# Fitting an antibody to the strands of a DUF7253 protein

An antibody that meets a patch of beta strands has to match a surface on which aromatic rings, charged groups and backbone atoms lie close together. Covering a ring can be rewarding, but burying a polar group beside it costs energy unless that group finds a partner. This was the problem posed by the target here, a DUF7253 domain-containing protein, whose sequence may represent a single domain.

Target sequence: MARFYGIVGFGNTVEVRPGVMEDVIVEKPYYGDVLRPARSFEQGEKVISDVTASNRISVVADDYANENVFAIRFVEWKGVLWSVSNVEEQRPRLIFRLGEVYNGPRAPAPDSGDE

Starting antibody Fv: VH: EVKLHQSGAELVNPGASVKISCKAPGYLSASYWTEWVKQRPGHGLEWIGEIDMGTGEANYNEKFKDKATFTADTSSNTAYMQLSSLTSDDSAVYYCAKMIFQYWGQGTTVTVSS VL: DIELTQSPSSMYASLGERVTITCKASQDIYRLLNWFQQKPGKSPKTLIYHASWLKDGVPSRFSGSGSGQDYSLIISSLEFEDMGIYYCLQLDDDVLTFGGGTKLELK

Predicted complex (target, then binder):
Amino acid sequence: MARFYGIVGFGNTVEVRPGVMEDVIVEKPYYGDVLRPARSFEQGEKVISDVTASNRISVVADDYANENVFAIRFVEWKGVLWSVSNVEEQRPRLIFRLGEVYNGPRAPAPDSGDE
Amino acid sequence: EVKLHQSGAELVNPGASVKISCKAPGYLSASYWTEWVKQRPGHGLEWIGEIDMGTGEANYNEKFKDKATFTADTSSNTAYMQLSSLTSDDSAVYYCAKMIFQYWGQGTTVTVSS
Amino acid sequence: DIELTQSPSSMYASLGERVTITCKASQDIYRLLNWFQQKPGKSPKTLIYHASWLKDGVPSRFSGSGSGQDYSLIISSLEFEDMGIYYCLQLDDDVLTFGGGTKLELK
């Protein structure tokens, strides 16, 4: 039983120069529930070979999340960023399946405007 | 702006129980957590606990586990908090809130007479 | 439980002043901190969530900052309607705790 409240990261990889790709990341906070771990069903072929984090996070989606569902990269949970391996829509919720620890790019912090 | 509707003020005797309701609009579906908060006069805010409206699962602040009991009626989008064995220390304004405190009720004043 | 210490407990400020209210947590709370305003006789109202995200409809003169254990609510130019009591709340732990409050009064 757990309440969820944390950052969800949305990203697009864009070509900023010929052959040079960068991620543009938008981060927004969401709330919902941490669902009990599901029994993982395969990635790729047919067999689950890893015990990766299989926790599912259900969030209450806003217009932004619904419009950018395919851009979701990570979910923050307990100070750790987790990659999102799958997204399922169950209105008004989006359900994220967590994968490995996310080590990719992040958006600038919103409070950095004081410099 | 208040979006949740709580039941009215209560004047009760020591040792009695009271049940406070908190009705949410339908767009704040019953599968969301409802939070409960206590505010005594001249004191700050104190978290009592929360209930998942969809499952009935509740988390209580240890300080209130023998004082408060949460229930939910998903068909009416209404959460309830029952306070038992009331003493003067229970005289306070009680709030409900949803969506991690983005929406609050108007408050219910409970006064425990001597 | 995670303790939140707000400072100051009360203050007076003039219209147009920049006001800063701080909230210090007893441990890292990973920016899981909300700010609320409560006017006399009214319910609390959320201003900021997740340390720095302004809730829709809240004037842009309000802002939040911080990370780790140290967080601030900033009012860039105080207006008359900003009088009230301000609270922080941490949401990192299973047990939620509020700061003690900061009463803001206009001169």

All structures and all gains or losses in binding came from computation, not experiment. Residues are numbered sequentially along each chain. Antibody residues are labelled heavy-chain or light-chain, and each candidate was built on the current lead, the best design up to that point.

## The heavy-chain edge and the pocket around target Y5

The first candidate, heavy-chain N59F in CDR-H2, gave a predicted loss. The asparagine had only grazed target M1. A phenyl ring might in principle cover a methionine, but the edited antibody could not be placed reliably on the target, so the cause remained unclear.

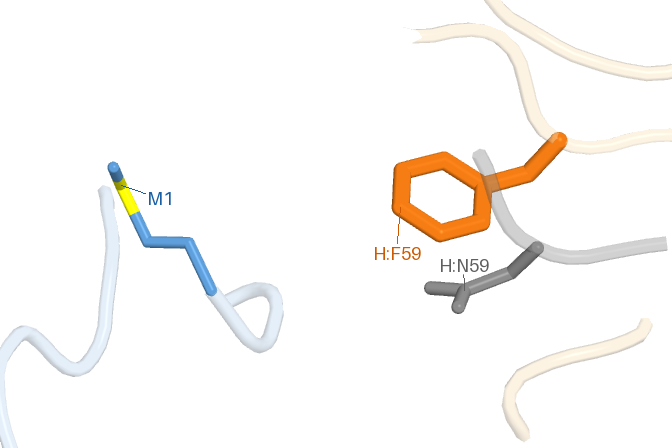
Heavy-chain N59F near target M1, with the old side chain gray, the new one orange and target residues blue. These views use one predicted model apiece and draw its polar contacts as dashes; the text goes by what most predictions agree on, which may be fewer bonds.

Combining heavy-chain E35Y with light-chain L32D and H50K also brought a predicted loss. Heavy-chain E35 had been at the fringe of target R3, and light-chain L32 had rested against target Y5. Light-chain H50 had touched target Y5 and I7, with a backbone hydrogen bond to Y5 and another bond to E76. No dependable model of the new complex emerged. Two charged side chains beside an aromatic ring may have been costly to bury, although the tyrosine could also have been responsible.

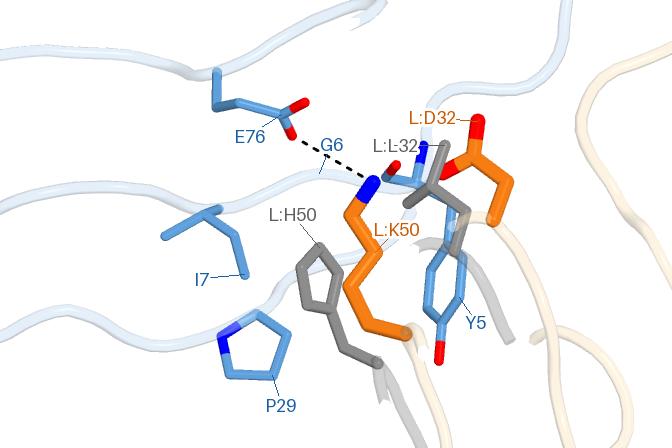
Light-chain H50K and L32D beside target Y5, G6, I7, P29 and E76.

Heavy-chain I100V with light-chain N34D produced a large predicted loss. The isoleucine, in CDR-H3, had nestled among target R3, Y5 and Y31, while the asparagine had hydrogen-bonded to target Y5. Valine offers less surface, and aspartate replaces a neutral amide with a charge. Either could have disturbed the pocket, but the binding geometry was too uncertain to show how.

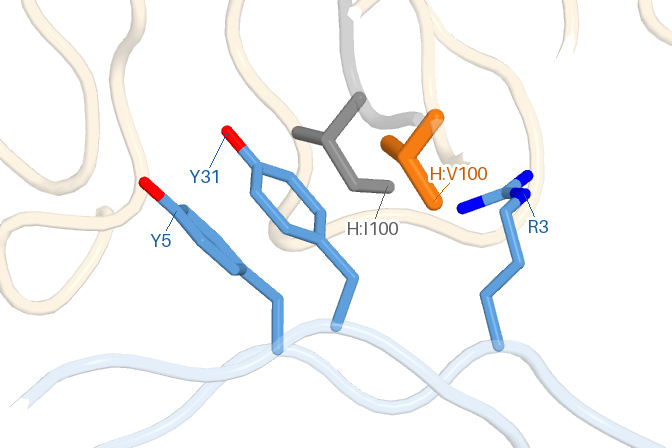
Heavy-chain I100V among target R3, Y5 and Y31.

## Target R3 and the outer loop contacts

Heavy-chain E50P left predicted binding essentially unchanged. The glutamate had formed a salt bridge with target R3, which proline merely brushed, and the backbone hydrogen bond between light-chain H50 and target Y5 also disappeared. The salt bridge apparently added little overall, perhaps because pairing two charges only just repays the cost of removing their water. The current lead was retained.

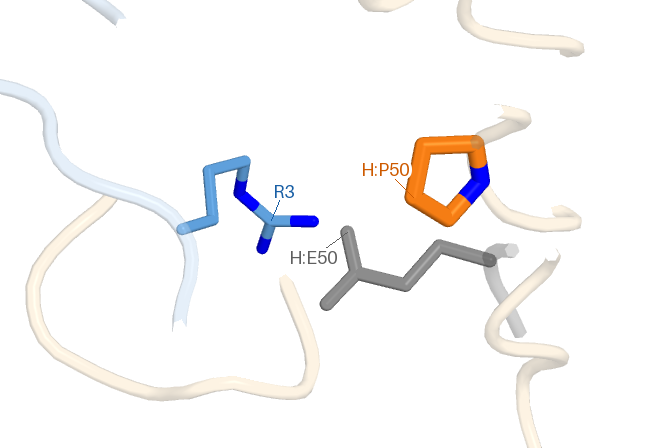
Heavy-chain E50P next to target R3.

A predicted loss followed heavy-chain Y32R with light-chain W53Y. The heavy-chain tyrosine had lain against target V60 and R93, and the light-chain tryptophan had spread across target E27, K28, P29 and P110. An arginine near target R93 might have been repelled, and the smaller ring might have covered less. Without a trustworthy structure, neither explanation could be checked.

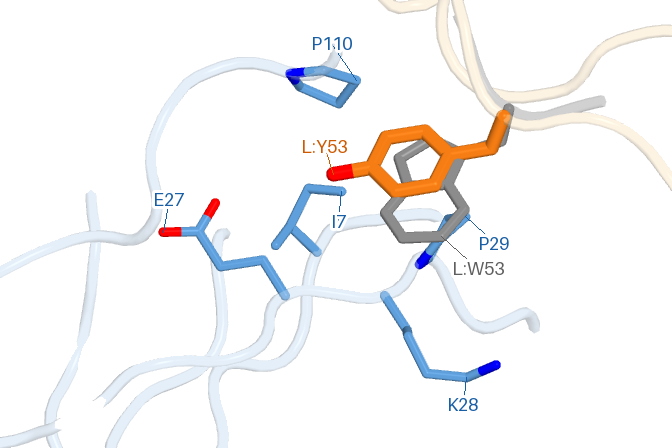
Light-chain W53Y facing target I7, E27, K28, P29 and P110.

Heavy-chain S31D with light-chain Y30H yielded a predicted gain. The serine had made a backbone hydrogen bond to target R93, whereas the aspartate made only glancing contact. The histidine sat against target G79, as the tyrosine had. A negative charge near target R93 may have helped at a distance, but the contacts did not explain the result. Both edits entered the current lead.

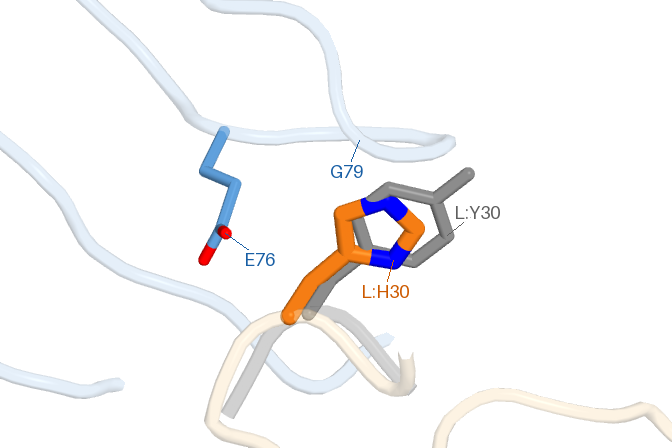
Light-chain Y30H near target E76 and G79.

## Around target D33 and Y31

The candidate carrying heavy-chain D52H and light-chain W53F showed a predicted gain and became the current lead. Heavy-chain D52 had held a negative charge close to target D33. Histidine instead hydrogen-bonded to D33 and touched target M1, which heavy-chain W33 now reached too. Light-chain F53 kept the tryptophan's contacts with target I7, K28 and P29 but gave up E27. Exchanging repulsion for a hydrogen bond was a plausible source of the gain, though neither edit was tested alone.

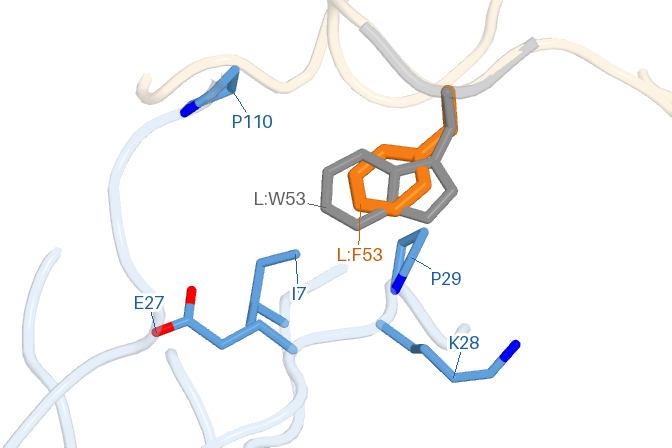
Light-chain W53F alongside target I7, E27, K28, P29 and P110.

Heavy-chain M99N, light-chain L32A and light-chain D92F together delivered a predicted gain. Heavy-chain N99 preserved the methionine's contact with target Y31 and added a hydrogen bond, as suits an amide beside a tyrosine. Light-chain A32 largely withdrew from target Y5, where leucine had rested. Light-chain D92 had lacked a steady partner, but phenylalanine lay against target K78, whose long hydrocarbon stem can accommodate a ring.

Contacts also shifted in CDR-H1. Heavy-chain D31 gained a salt bridge and a backbone hydrogen bond to target R93, heavy-chain Y32 reached target Y31, and heavy-chain A30 let go of target V60, P92 and R93. The three edits were carried forward, their separate contributions unresolved.

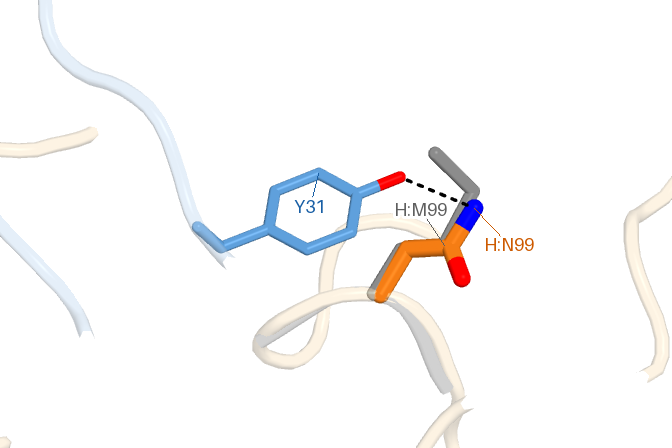
Heavy-chain M99N beside target Y31.

Heavy-chain E50Y and I100A with light-chain Y49I made no appreciable predicted difference. Heavy-chain Y50 lay against target R3 in place of the salt bridge, again suggesting that this charge was dispensable. Heavy-chain A100 lost target R3 but still touched Y5 and Y31, and the light-chain framework isoleucine met target P29 as tyrosine had. Heavy-chain A30 recovered its contacts, while heavy-chain D31 lost its bonds to target R93 and heavy-chain Y32 left target Y31. Opposing effects may have cancelled, and the edits were not kept.

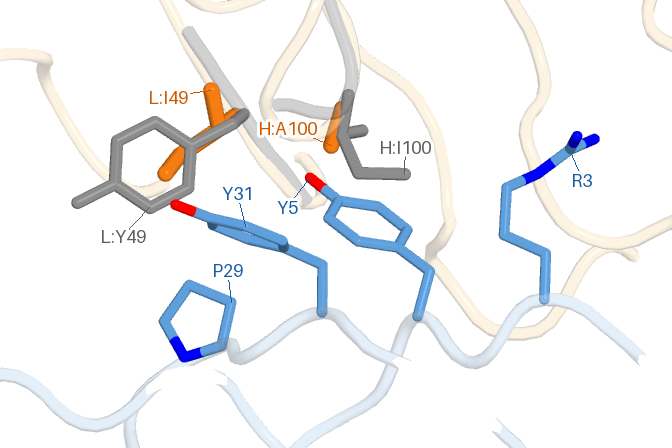
Heavy-chain I100A and light-chain Y49I near target R3, Y5, P29 and Y31.

## The light-chain face and target P110

Light-chain R31P with L91Q resulted in a predicted loss. The arginine had leaned on target P110, but proline found no lasting contact. The leucine, in CDR-L3, had covered part of target Y5, whereas glutamine only skimmed Y5 and R3. Light-chain N34 lost its hydrogen bond to target Y5, and light-chain H50 parted from target P29. New contacts, from light-chain Y49 to target Y5 and from heavy-chain Y32 to the backbone of target F4, evidently did not compensate.

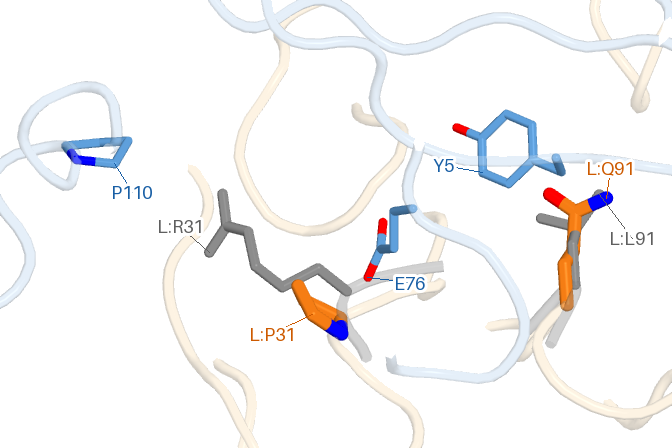
Light-chain L91Q and R31P near target Y5, E76 and P110.

Light-chain R31S alone was predicted to be neutral and was set aside. Serine also failed to hold target P110, so that contact seemed to matter little. By inference, the preceding loss came from the polar glutamine beside target Y5 or from proline constraining the loop.

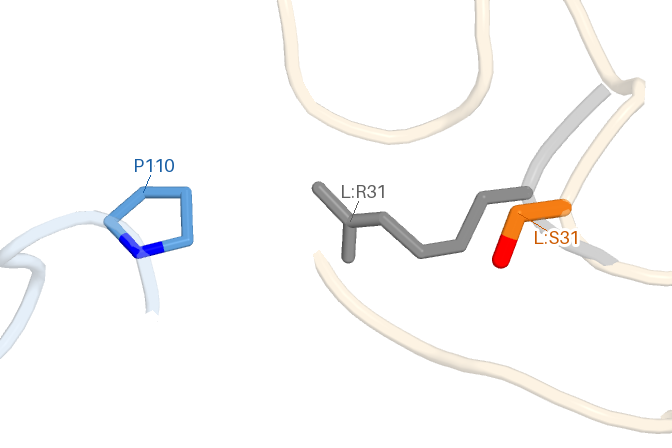
Light-chain R31S near target P110.

## CDR-H1 and its neighbors

With heavy-chain Y32N, heavy-chain I100L and light-chain H30Y, predicted binding stayed about level. In the current lead, heavy-chain Y32 lay along target Y31, G32 and D33 and hydrogen-bonded to the G32 backbone. Asparagine made only faint contact with target Y31, V60 and R93. Heavy-chain L100 met the same target residues as isoleucine, R3, Y5 and Y31, and light-chain Y30 stayed against target G79. Either the large ring at heavy-chain position 32 was expendable or the other edits offset its removal. The current lead stood.

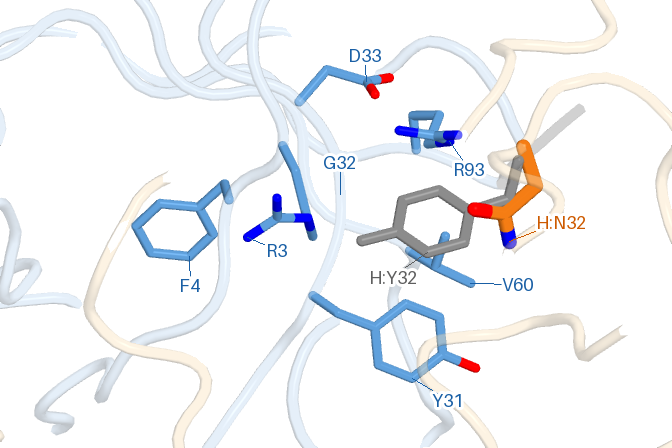
Heavy-chain Y32N among target R3, F4, Y31, G32, D33, V60 and R93.

Pairing heavy-chain E35Q with light-chain L96W led to a predicted loss. The glutamate's marginal contact with target R3 faded, while tryptophan lay against R3 as leucine had. Heavy-chain H52 lost both target M1 and its hydrogen bond to D33, and light-chain R31 left target P110. Hydrogen bonds did form from heavy-chain Y32 to the target F4 backbone and from light-chain H50 to target E76. Extra bulk or a missing negative charge beside target R3 may have unsettled the neighboring contacts.

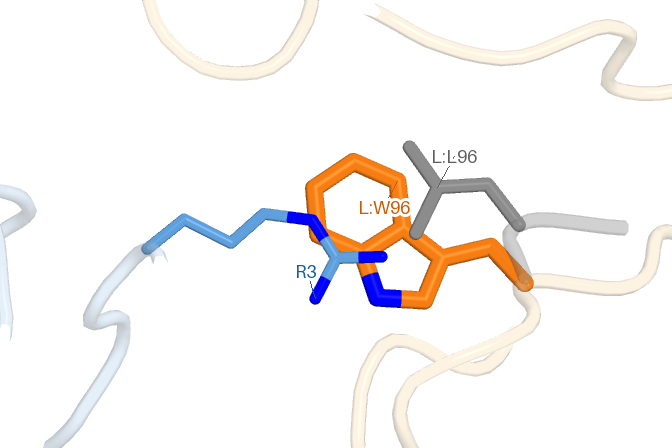
Light-chain L96W against target R3.

Heavy-chain W33E with light-chain H50V caused a large predicted loss. The tryptophan had touched target M1 and hydrogen-bonded to D33. Glutamate reached and hydrogen-bonded to target Y31, but brought a like charge close to D33. Valine kept the histidine's contacts with target Y5, I7 and P29 without the backbone hydrogen bond to Y5. The antibody shifted on the target, separating heavy-chain Y32 from target G32 and breaking the bond from heavy-chain H52 to target D33. Repulsion and the missing indole were likely contributors, although the valine could have shared the blame.

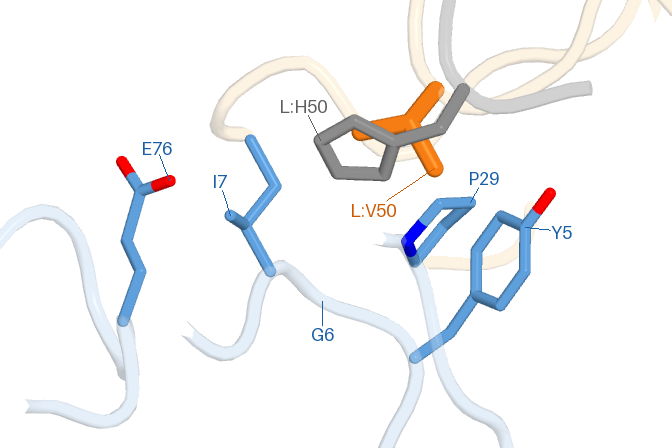
Light-chain H50V beside target Y5, G6, I7, P29 and E76.

On its own, heavy-chain Y32N gave a predicted gain and became the current lead. Asparagine traded the tyrosine's contacts along target Y31, G32 and D33, including the bond to the G32 backbone, for a hydrogen bond to D33. Heavy-chain A30 regained target V60, P92 and its backbone bond to R93, while heavy-chain D31 released R93. A small amide apparently suited the acidic D33 and let the loop resettle. Since this edit had brought no gain alongside heavy-chain I100L and light-chain H30Y, one or both had probably masked its benefit.

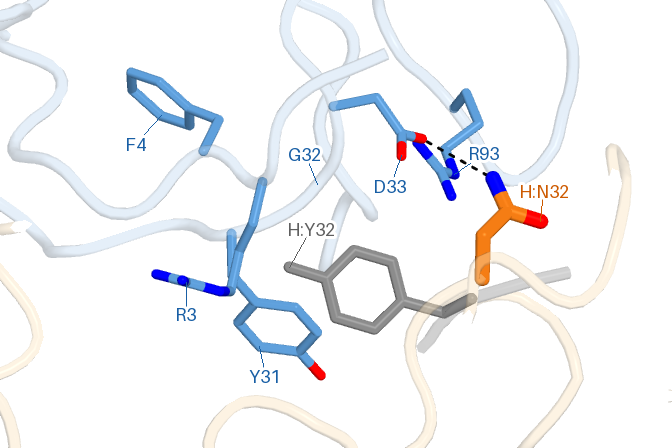
Heavy-chain Y32N near target R3, F4, Y31, G32, D33 and R93.

## What the target asks of a binder

That candidate was the best overall, with a confidently modelled interface and a large predicted gain over the start. It carried heavy-chain S31D, Y32N, D52H and M99N, and light-chain Y30H, L32A, W53F and D92F.

Final antibody Fv: VH: EVKLHQSGAELVNPGASVKISCKAPGYLSADNWTEWVKQRPGHGLEWIGEIHMGTGEANYNEKFKDKATFTADTSSNTAYMQLSSLTSDDSAVYYCAKNIFQYWGQGTTVTVSS VL: DIELTQSPSSMYASLGERVTITCKASQDIHRALNWFQQKPGKSPKTLIYHASFLKDGVPSRFSGSGSGQDYSLIISSLEFEDMGIYYCLQLFDDVLTFGGGTKLELK

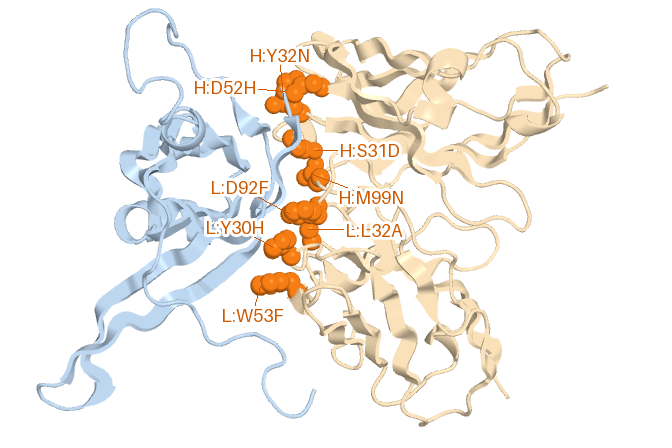
The whole final complex, with the target pale blue, the antibody pale orange and side chains that differ from the start as orange spheres.

The predictions favored neutral hydrogen-bond donors around target D33, supplied by heavy-chain N32, W33 and H52, and an amide at heavy-chain position 99 for target Y31. Only the asparagine at position 32 showed its benefit in isolation. Around target Y5, they favored nonpolar side chains at heavy-chain position 100 and light-chain positions 32 and 91, together with light-chain N34 and H50. Phenylalanines at light-chain positions 53 and 92 suited target P29 and the nearby K28, and target K78, respectively.

Heavy-chain E50 and light-chain R31 appeared replaceable. The changes to avoid, judging mostly from combined edits, were acidic side chains close to target D33, new charges or a polar replacement for leucine around target Y5, and added bulk at light-chain position 96 together with loss of the heavy-chain E35 charge beside target R3.